Client: The target is a DUF5615 domain-containing protein from Actinomycetota.

Target sequence: MRLLLDEMLSRSIAEGLRRRGHDAIALTEDPSWVSLGDAEVLDLARTERRALVTNNVADFRALHLQATEPSAAGHFGIIFLSSRRRRRKSDTGPIIKALEEMLATHAQDDALANSEAWL

Starting minibinder: SREEEARERFARRARKAIQKVVREIRRATDDDELYALLSRLRRIIRYYFREYRREFGGEDGEVIRFLRRVAAQWHRYLERYDERQ

Predicted structure:
């Protein structure tokens, strides 16, 4: 499973996952993505075959419902984090470990297709 | 024109909301407060990009360029926040 991290998550998480052999990118790593809205972020994740990792539960639950309507394009998964998981240096390690555990049980790109998961 | 006036009103609303949060960011001394303010600014930026596209078709212009500059500034604030962690 390949990941796209929402910009409120530290890019250090994506960098740490890549050092551990996972395919993860953060929105903050590409300046051309700065102007994207939530719907465009989910569409970017879909076109790149990535599960989206975000702490913006309310907005992305609404987009999940729209994306999974009949005839809608779908998505490759949305992984929600608790708002208690912060962007501090001390929070990076626990988040990386939790994501690795999920990746270990979800090997295929479509393992979370059209699904919501909680970290 | 009426559309030009609507764009100017939109721009004034967006600028006011953004300036308020930016002033709070500049004054913040606590990292938890700063993180919350950066999150709020990002939501405001996304809101005004979405509303501009919905109301005016998303055409490039002064309002979109302003929002892009604010997004770039937000990214710089976020980088400085990350360096302190």
């Amino acid at each position: 499973m390949r990941l796209l991290l929402d910009e409120m998550l530290s890019r250090s998480i994506a960098e740490g996952l890549r050092r551990r052999g996972h395919d993860a990118i953060a929105l903050t790593e590409d300046p051309s993505w700065v102007s994207l809205g939530d719907a465009e972020v989910l569409d970017l994740a879909r076109t790149e075959r990535r599960a989206l990792v975000t702490n913006n539960v309310a907005d992305f639950r609404a987009l999940h419902l729209q994306a999974t309507e009949p005839s809608a394009a779908g998505h490759f998964g949305i992984i929600f984090l608790s708002s208690r998981r912060r962007r501090r240096k001390s929070d990076t390690g626990p988040i990386i470990k939790a994501l690795e555990e999920m990746l270990a049980t979800h090997a295929q790109d479509d393992a979370l297709a059209n699904s919501e998961a909680w970290l | 024109s009426r559309e030009e006036e609507a764009r100017e009103r939109f721009a004034r609303r967006a600028r006011k909301a953004i300036q308020k949060v930016v002033r709070e960011i500049r004054r913040a001394t606590d990292d938890d407060e700063l993180y919350a303010l950066l999150s709020r600014l990002r939501r405001i930026i996304r809101y005004y990009f979405r509303e501009y596209r919905r109301e005016f078709g998303g055409e490039d212009g002064e309002v979109i360029r302003f929002l892009r500059r604010v997004a770039a500034q937000w990214h710089r604030y976020l980088e400085r926040y990350d360096e302190r962690q």

Consultant: The structures and binding effects here are all model predictions, so experiments might show something different.

Client: The first trial is D82Y, in binder helix 3, where the aspartate forms a salt bridge with target R87. What happens?

Consultant: The mutation is predicted to be beneficial, giving the current lead. The pose shifts, and Y82 hydrogen-bonds to the target's M8 backbone while lying against L9, S10, R87 and R88. That broad contact probably outweighs the lost charge pair.

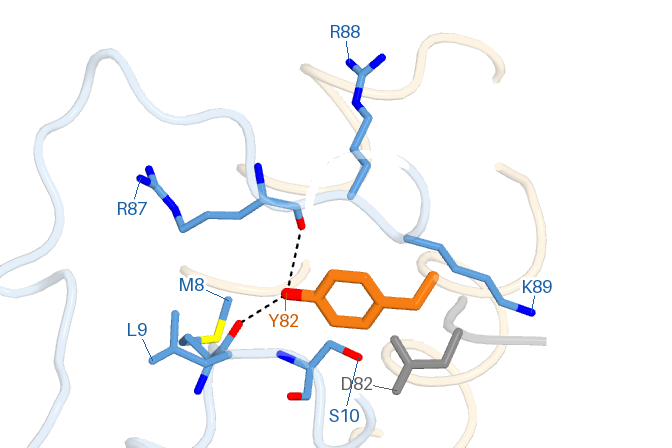
D82Y is shown with the old side chain gray, the new one orange, and target residues, including M8, L9, S10 and R87, blue. Each close-up shows one of several predicted models, with close polar atoms joined by dashes; the description keeps to bonds found in a majority of the models.

Client: What about E59Q, at a binder loop position that grazes target S35?

Consultant: It is predicted to be neutral, and the current lead stays. Q59 has no lasting target contact, so charge here seems unimportant.

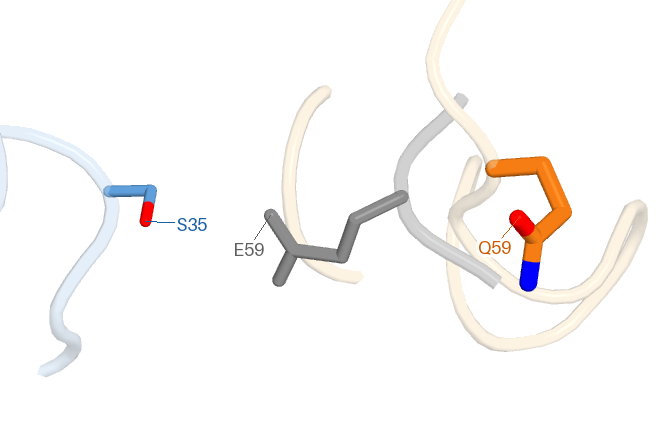
E59Q appears with target S35.

Client: L78W and Y82L come together in helix 3. L78 rests on target M8, whose backbone Y82 bonds to.

Consultant: The modelled interaction gets weaker, so neither is kept. The binder cannot be placed reliably, leaving no contacts to interpret. Tryptophan might crowd M8, and leucine's side chain cannot hydrogen-bond, but either mutation could be responsible.

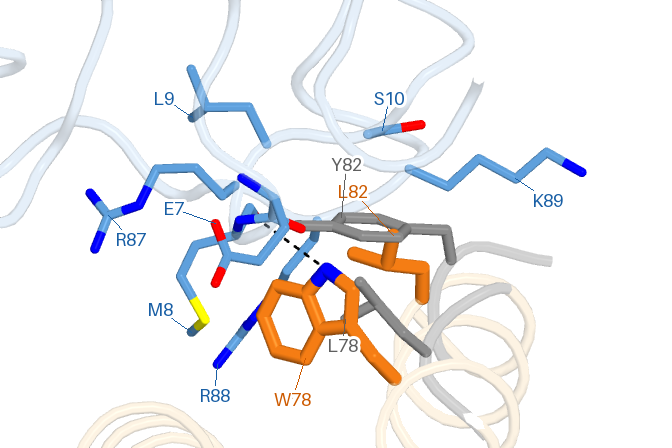
L78W and Y82L are drawn with target M8, L9, S10 and R87.

Client: And Y82E with Q85E? Y82 covers target M8 through S10, while the binder's terminal Q85 brushes target K89 and S90.

Consultant: This variant is expected to be a weaker binder and is dropped. E82 hydrogen-bonds to target S10 but loses the ring's other contacts, a plausible cause. E85 only skims target K89, though its effect cannot be separated.

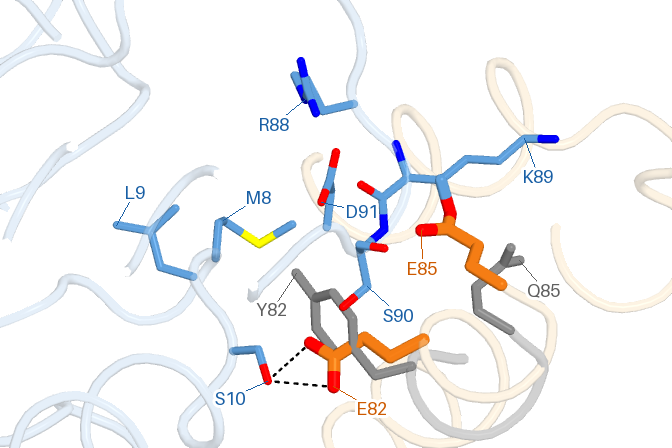
Y82E and Q85E appear with target M8, S10, K89 and S90.

Client: R42L, in helix 2, replaces an arginine that forms salt bridges with target D6, E7 and D38.

Consultant: The predicted effect is neutral, and R42 stays. Leucine still lies against target E7 and M8, and binder S39 gains contact with M8. Packing may compensate for the lost salt bridges.

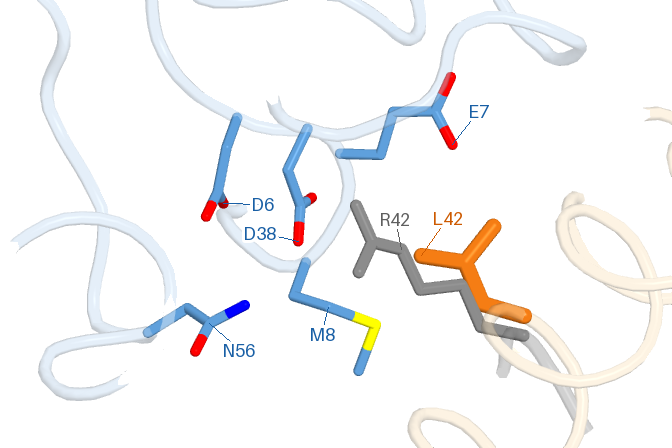
R42L is shown with target D6, E7, M8 and D38.

Client: How about D31N with Y81R? D31, in helix 2, pairs with target R88, and Y81, in helix 3, lightly touches target R87 and R88.

Consultant: The pair is predicted to be strongly deleterious and is discarded. No dependable pose emerges. Removing a negative charge and adding a positive one near those arginines may be unfavorable, but there are no contacts to confirm it.

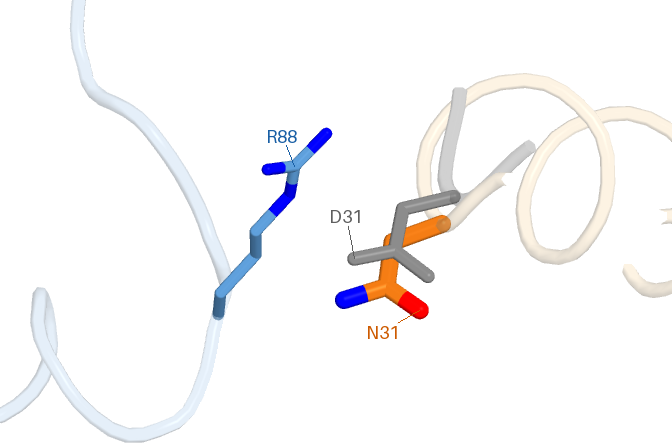
D31N is overlaid on the earlier design's pose, with target R88.

Client: H75R changes a helix 3 histidine that sits against target T28.

Consultant: The modelled interaction gets stronger, and this becomes the current lead. R75 forms a salt bridge with target E7, hydrogen-bonds to the target's L27 and D30 backbones, and touches T28 and V34. Arginine's reach and multiple donors appear to suit this oxygen-rich patch.

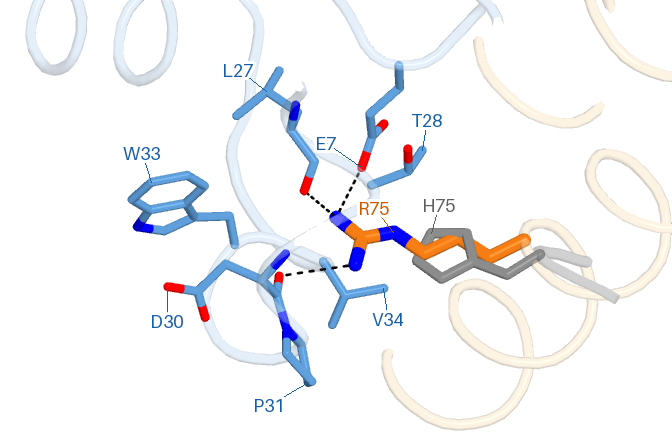
H75R is drawn with target E7, L27, T28, D30 and V34.

Client: Next come Q19N, R43K and A72L, in helices 1, 2 and 3 respectively. Q19 makes no stable target contact, R43 grazes target D59, and A72 just reaches target V34.

Consultant: Together they are predicted to be beneficial, and all enter the current lead. L72 settles against target P31 and V34, while N19 and K43 make no consistent contact. Added hydrophobic packing is a plausible reason, although the leucine is not tested alone.

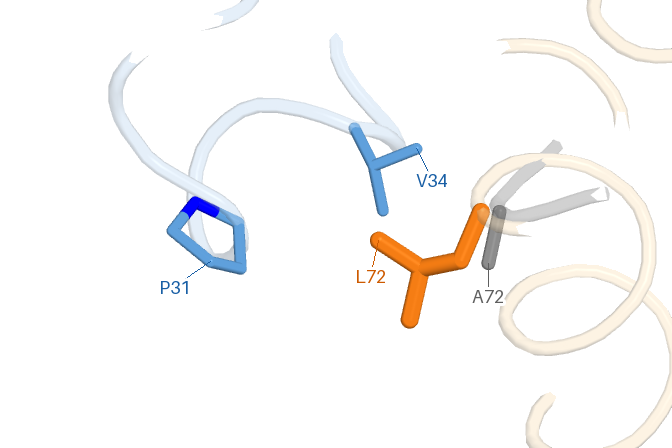
A72L appears with target P31 and V34.

Client: What of E79M with E83K, in helix 3? E79 forms a salt bridge with target R11, and E83 brushes target K89.

Consultant: The modelled interaction is about as strong as before, so neither is adopted. M79 hardly meets R11, and K83 has no steady partner. That salt bridge seems dispensable, or is offset by contacts gained elsewhere.

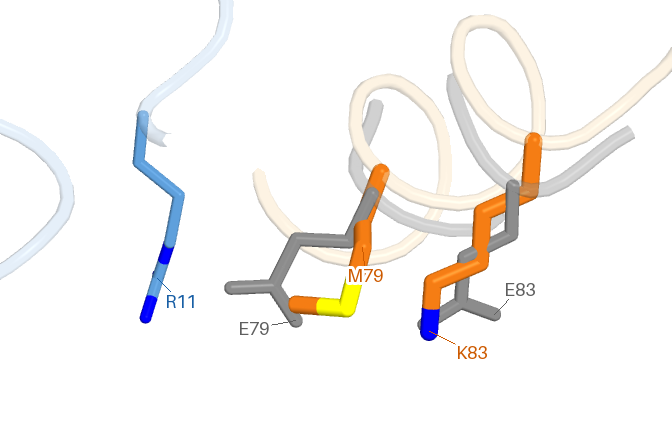
E79M and E83K are shown with target R11.

Client: Now R46V with W74M. In helix 2, R46 bonds to the target's L36 backbone, touches G37 and pairs with D38. In helix 3, W74 lies on target E7 and M8.

Consultant: This is expected to be a stronger binder and becomes the current lead. V46 fits against target L36 and G37, and M74 against E7. Binder Y35 and R42 gain hydrogen bonds to the target's M8 and L36 backbones respectively, and binder K43 pairs with target D59, though R42 loses its D6 and E7 salt bridges. Smaller side chains may let the helices seat more closely, but neither mutation can take sole credit.

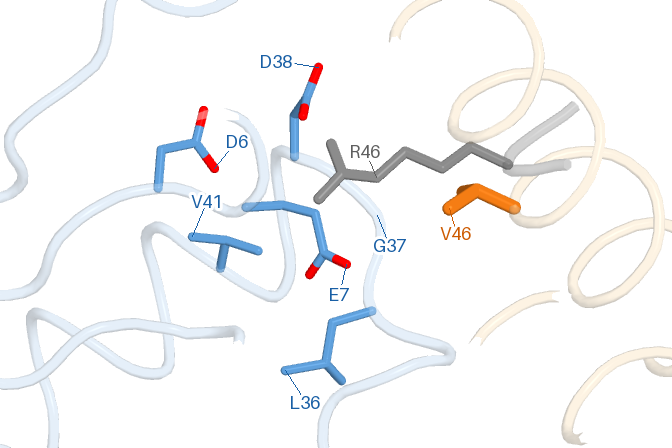
R46V is drawn with target L36, G37 and D38.

Client: V46K then puts lysine where valine meets target L36 and G37.

Consultant: That is predicted to be deleterious, so valine stays. K46 pairs with target E7 and D38 and bonds to the L36 backbone, but binder R42 loses its bond there and binder K43 loses its salt bridge. A long, charged residue here seems to compete with its neighbors.

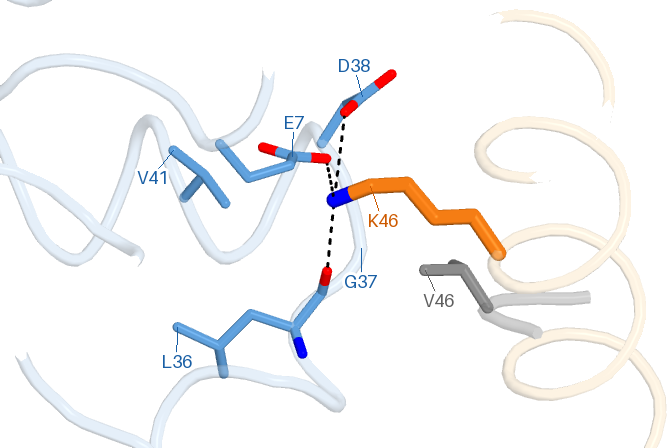
V46K appears with target E7, L36, G37 and D38.

Client: Q85N shortens the binder's terminal residue, which leans on target R88 and K89.

Consultant: Predicted binding is essentially unchanged, and Q85 remains. N85 keeps only the R88 contact, suggesting that touching K89 adds little.

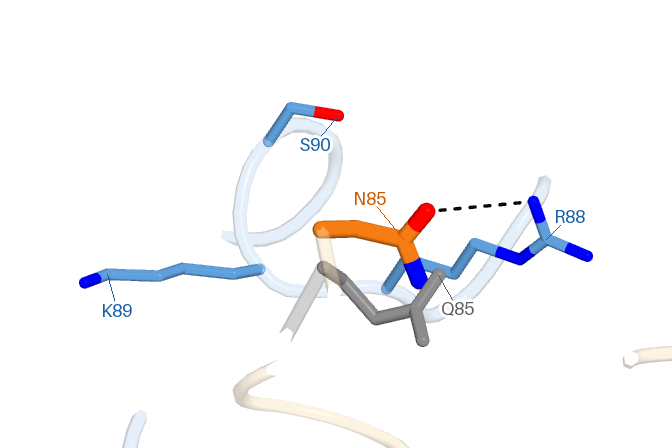
Q85N is shown with target R88, K89 and S90.

Client: And R42Y? This helix 2 arginine now touches target E7, bonds to the L36 backbone and pairs with D38.

Consultant: The modelled interaction gets much weaker, and R42 is retained. There is no trustworthy pose to inspect. Since leucine is tolerated in an earlier design, the rigid ring may fit poorly, or arginine may matter more by now.

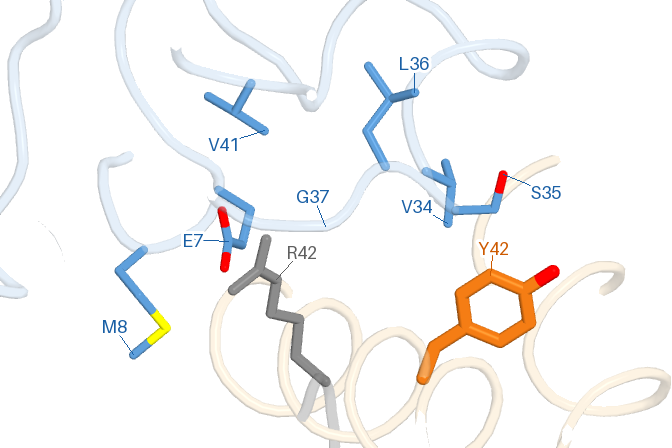
R42Y is drawn with target E7, M8, L36 and G37.

Client: A71G and Y82H are both in helix 3. A71 contacts target V34, while Y82 bonds to the target's M8 backbone and touches L9, S10 and R87.

Consultant: The combination is predicted to be beneficial, and both join the current lead. H82 keeps the backbone bond and the L9 and S10 contacts, while G71 scarcely reaches V34. Histidine seems to preserve tyrosine's main role, but the contacts do not explain the gain.

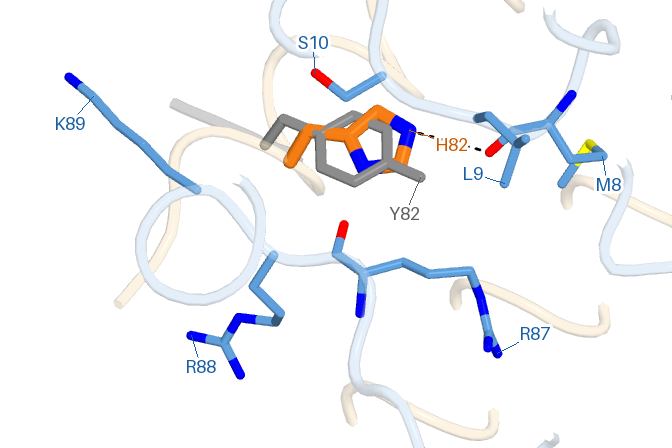
Y82H appears with target M8, L9, S10 and R87.

Client: What about M74H with H82S, in the same helix? M74 rests on target E7, and H82 engages target M8 through S10.

Consultant: A much weaker binder is expected, so both are dropped. H74 only grazes target M8, and S82 instead meets target K89, with a hydrogen bond between their backbones. Losing the ring's contacts, the packing on E7, or both could explain it.

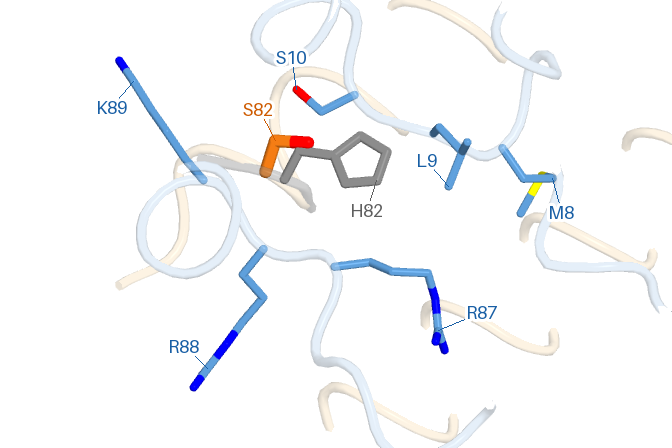
H82S is shown with target M8, L9, S10 and K89.

Client: Y35A, in helix 2, removes a tyrosine that lies on target M8 and hydrogen-bonds to its backbone and to target N55.

Consultant: The modelled interaction gets weaker, and Y35 stays. Alanine makes only faint contact with M8 and neither hydrogen bond, suggesting that the ring, its hydroxyl or both contribute.

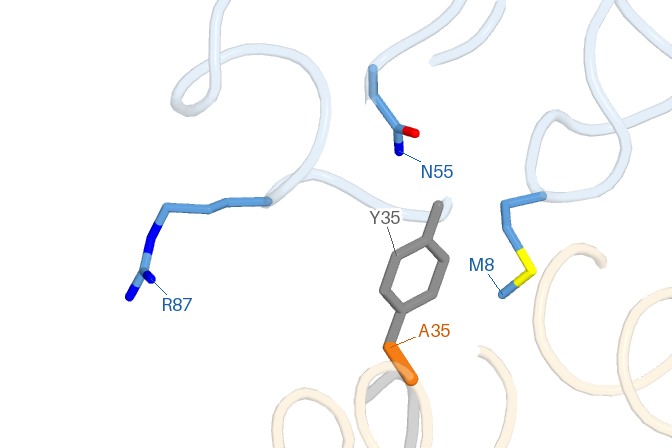
Y35A is drawn with target M8, N55 and R87.

Client: Which design is best overall?

Consultant: The current lead, carrying Q19N, R43K, R46V, A71G, A72L, W74M, H75R and D82H, is expected to be a much stronger binder than the starting design.

Its sequence: SREEEARERFARRARKAINKVVREIRRATDDDELYALLSRLRKIIVYYFREYRREFGGEDGEVIRFLRRVGLQMRRYLERYHERQ

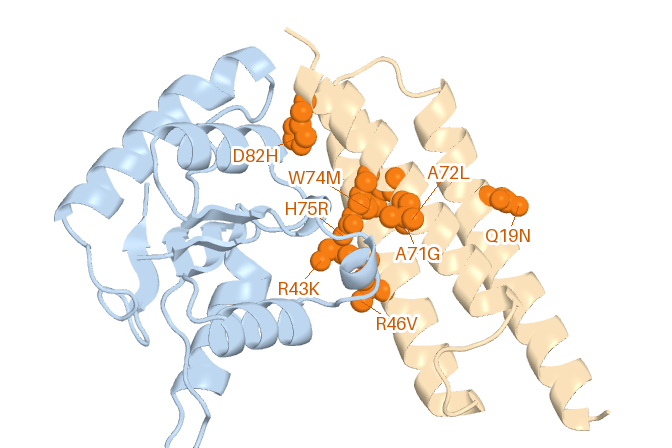
The whole final complex shows the target in pale blue and the binder in pale orange, with side chains that differ from the start as orange spheres.

Client: So what does this target want from a binder?

Consultant: The predictions favor side chains on helices 2 and 3 that combine packing with hydrogen bonds to the target's backbone. Around target M8, that means tyrosine at binder position 35 and a hydrogen-bonding ring, histidine or tyrosine, at 82. Arginine at 75 suits target E7 and the nearby backbone, while arginine at 42 reaches target L36 and D38.

They also favor modest hydrophobic residues: valine at 46 against target L36 and G37, leucine at 72 against P31 and V34, and methionine at 74 against E7, although each arrives alongside other mutations. They disfavor tyrosine at 42, lysine at 46, alanine at 35, D31N combined with Y81R, and the combinations that remove the ring at 82. Extra salt bridges alone do not ensure stronger predicted binding, particularly when they displace a neighbor's contacts.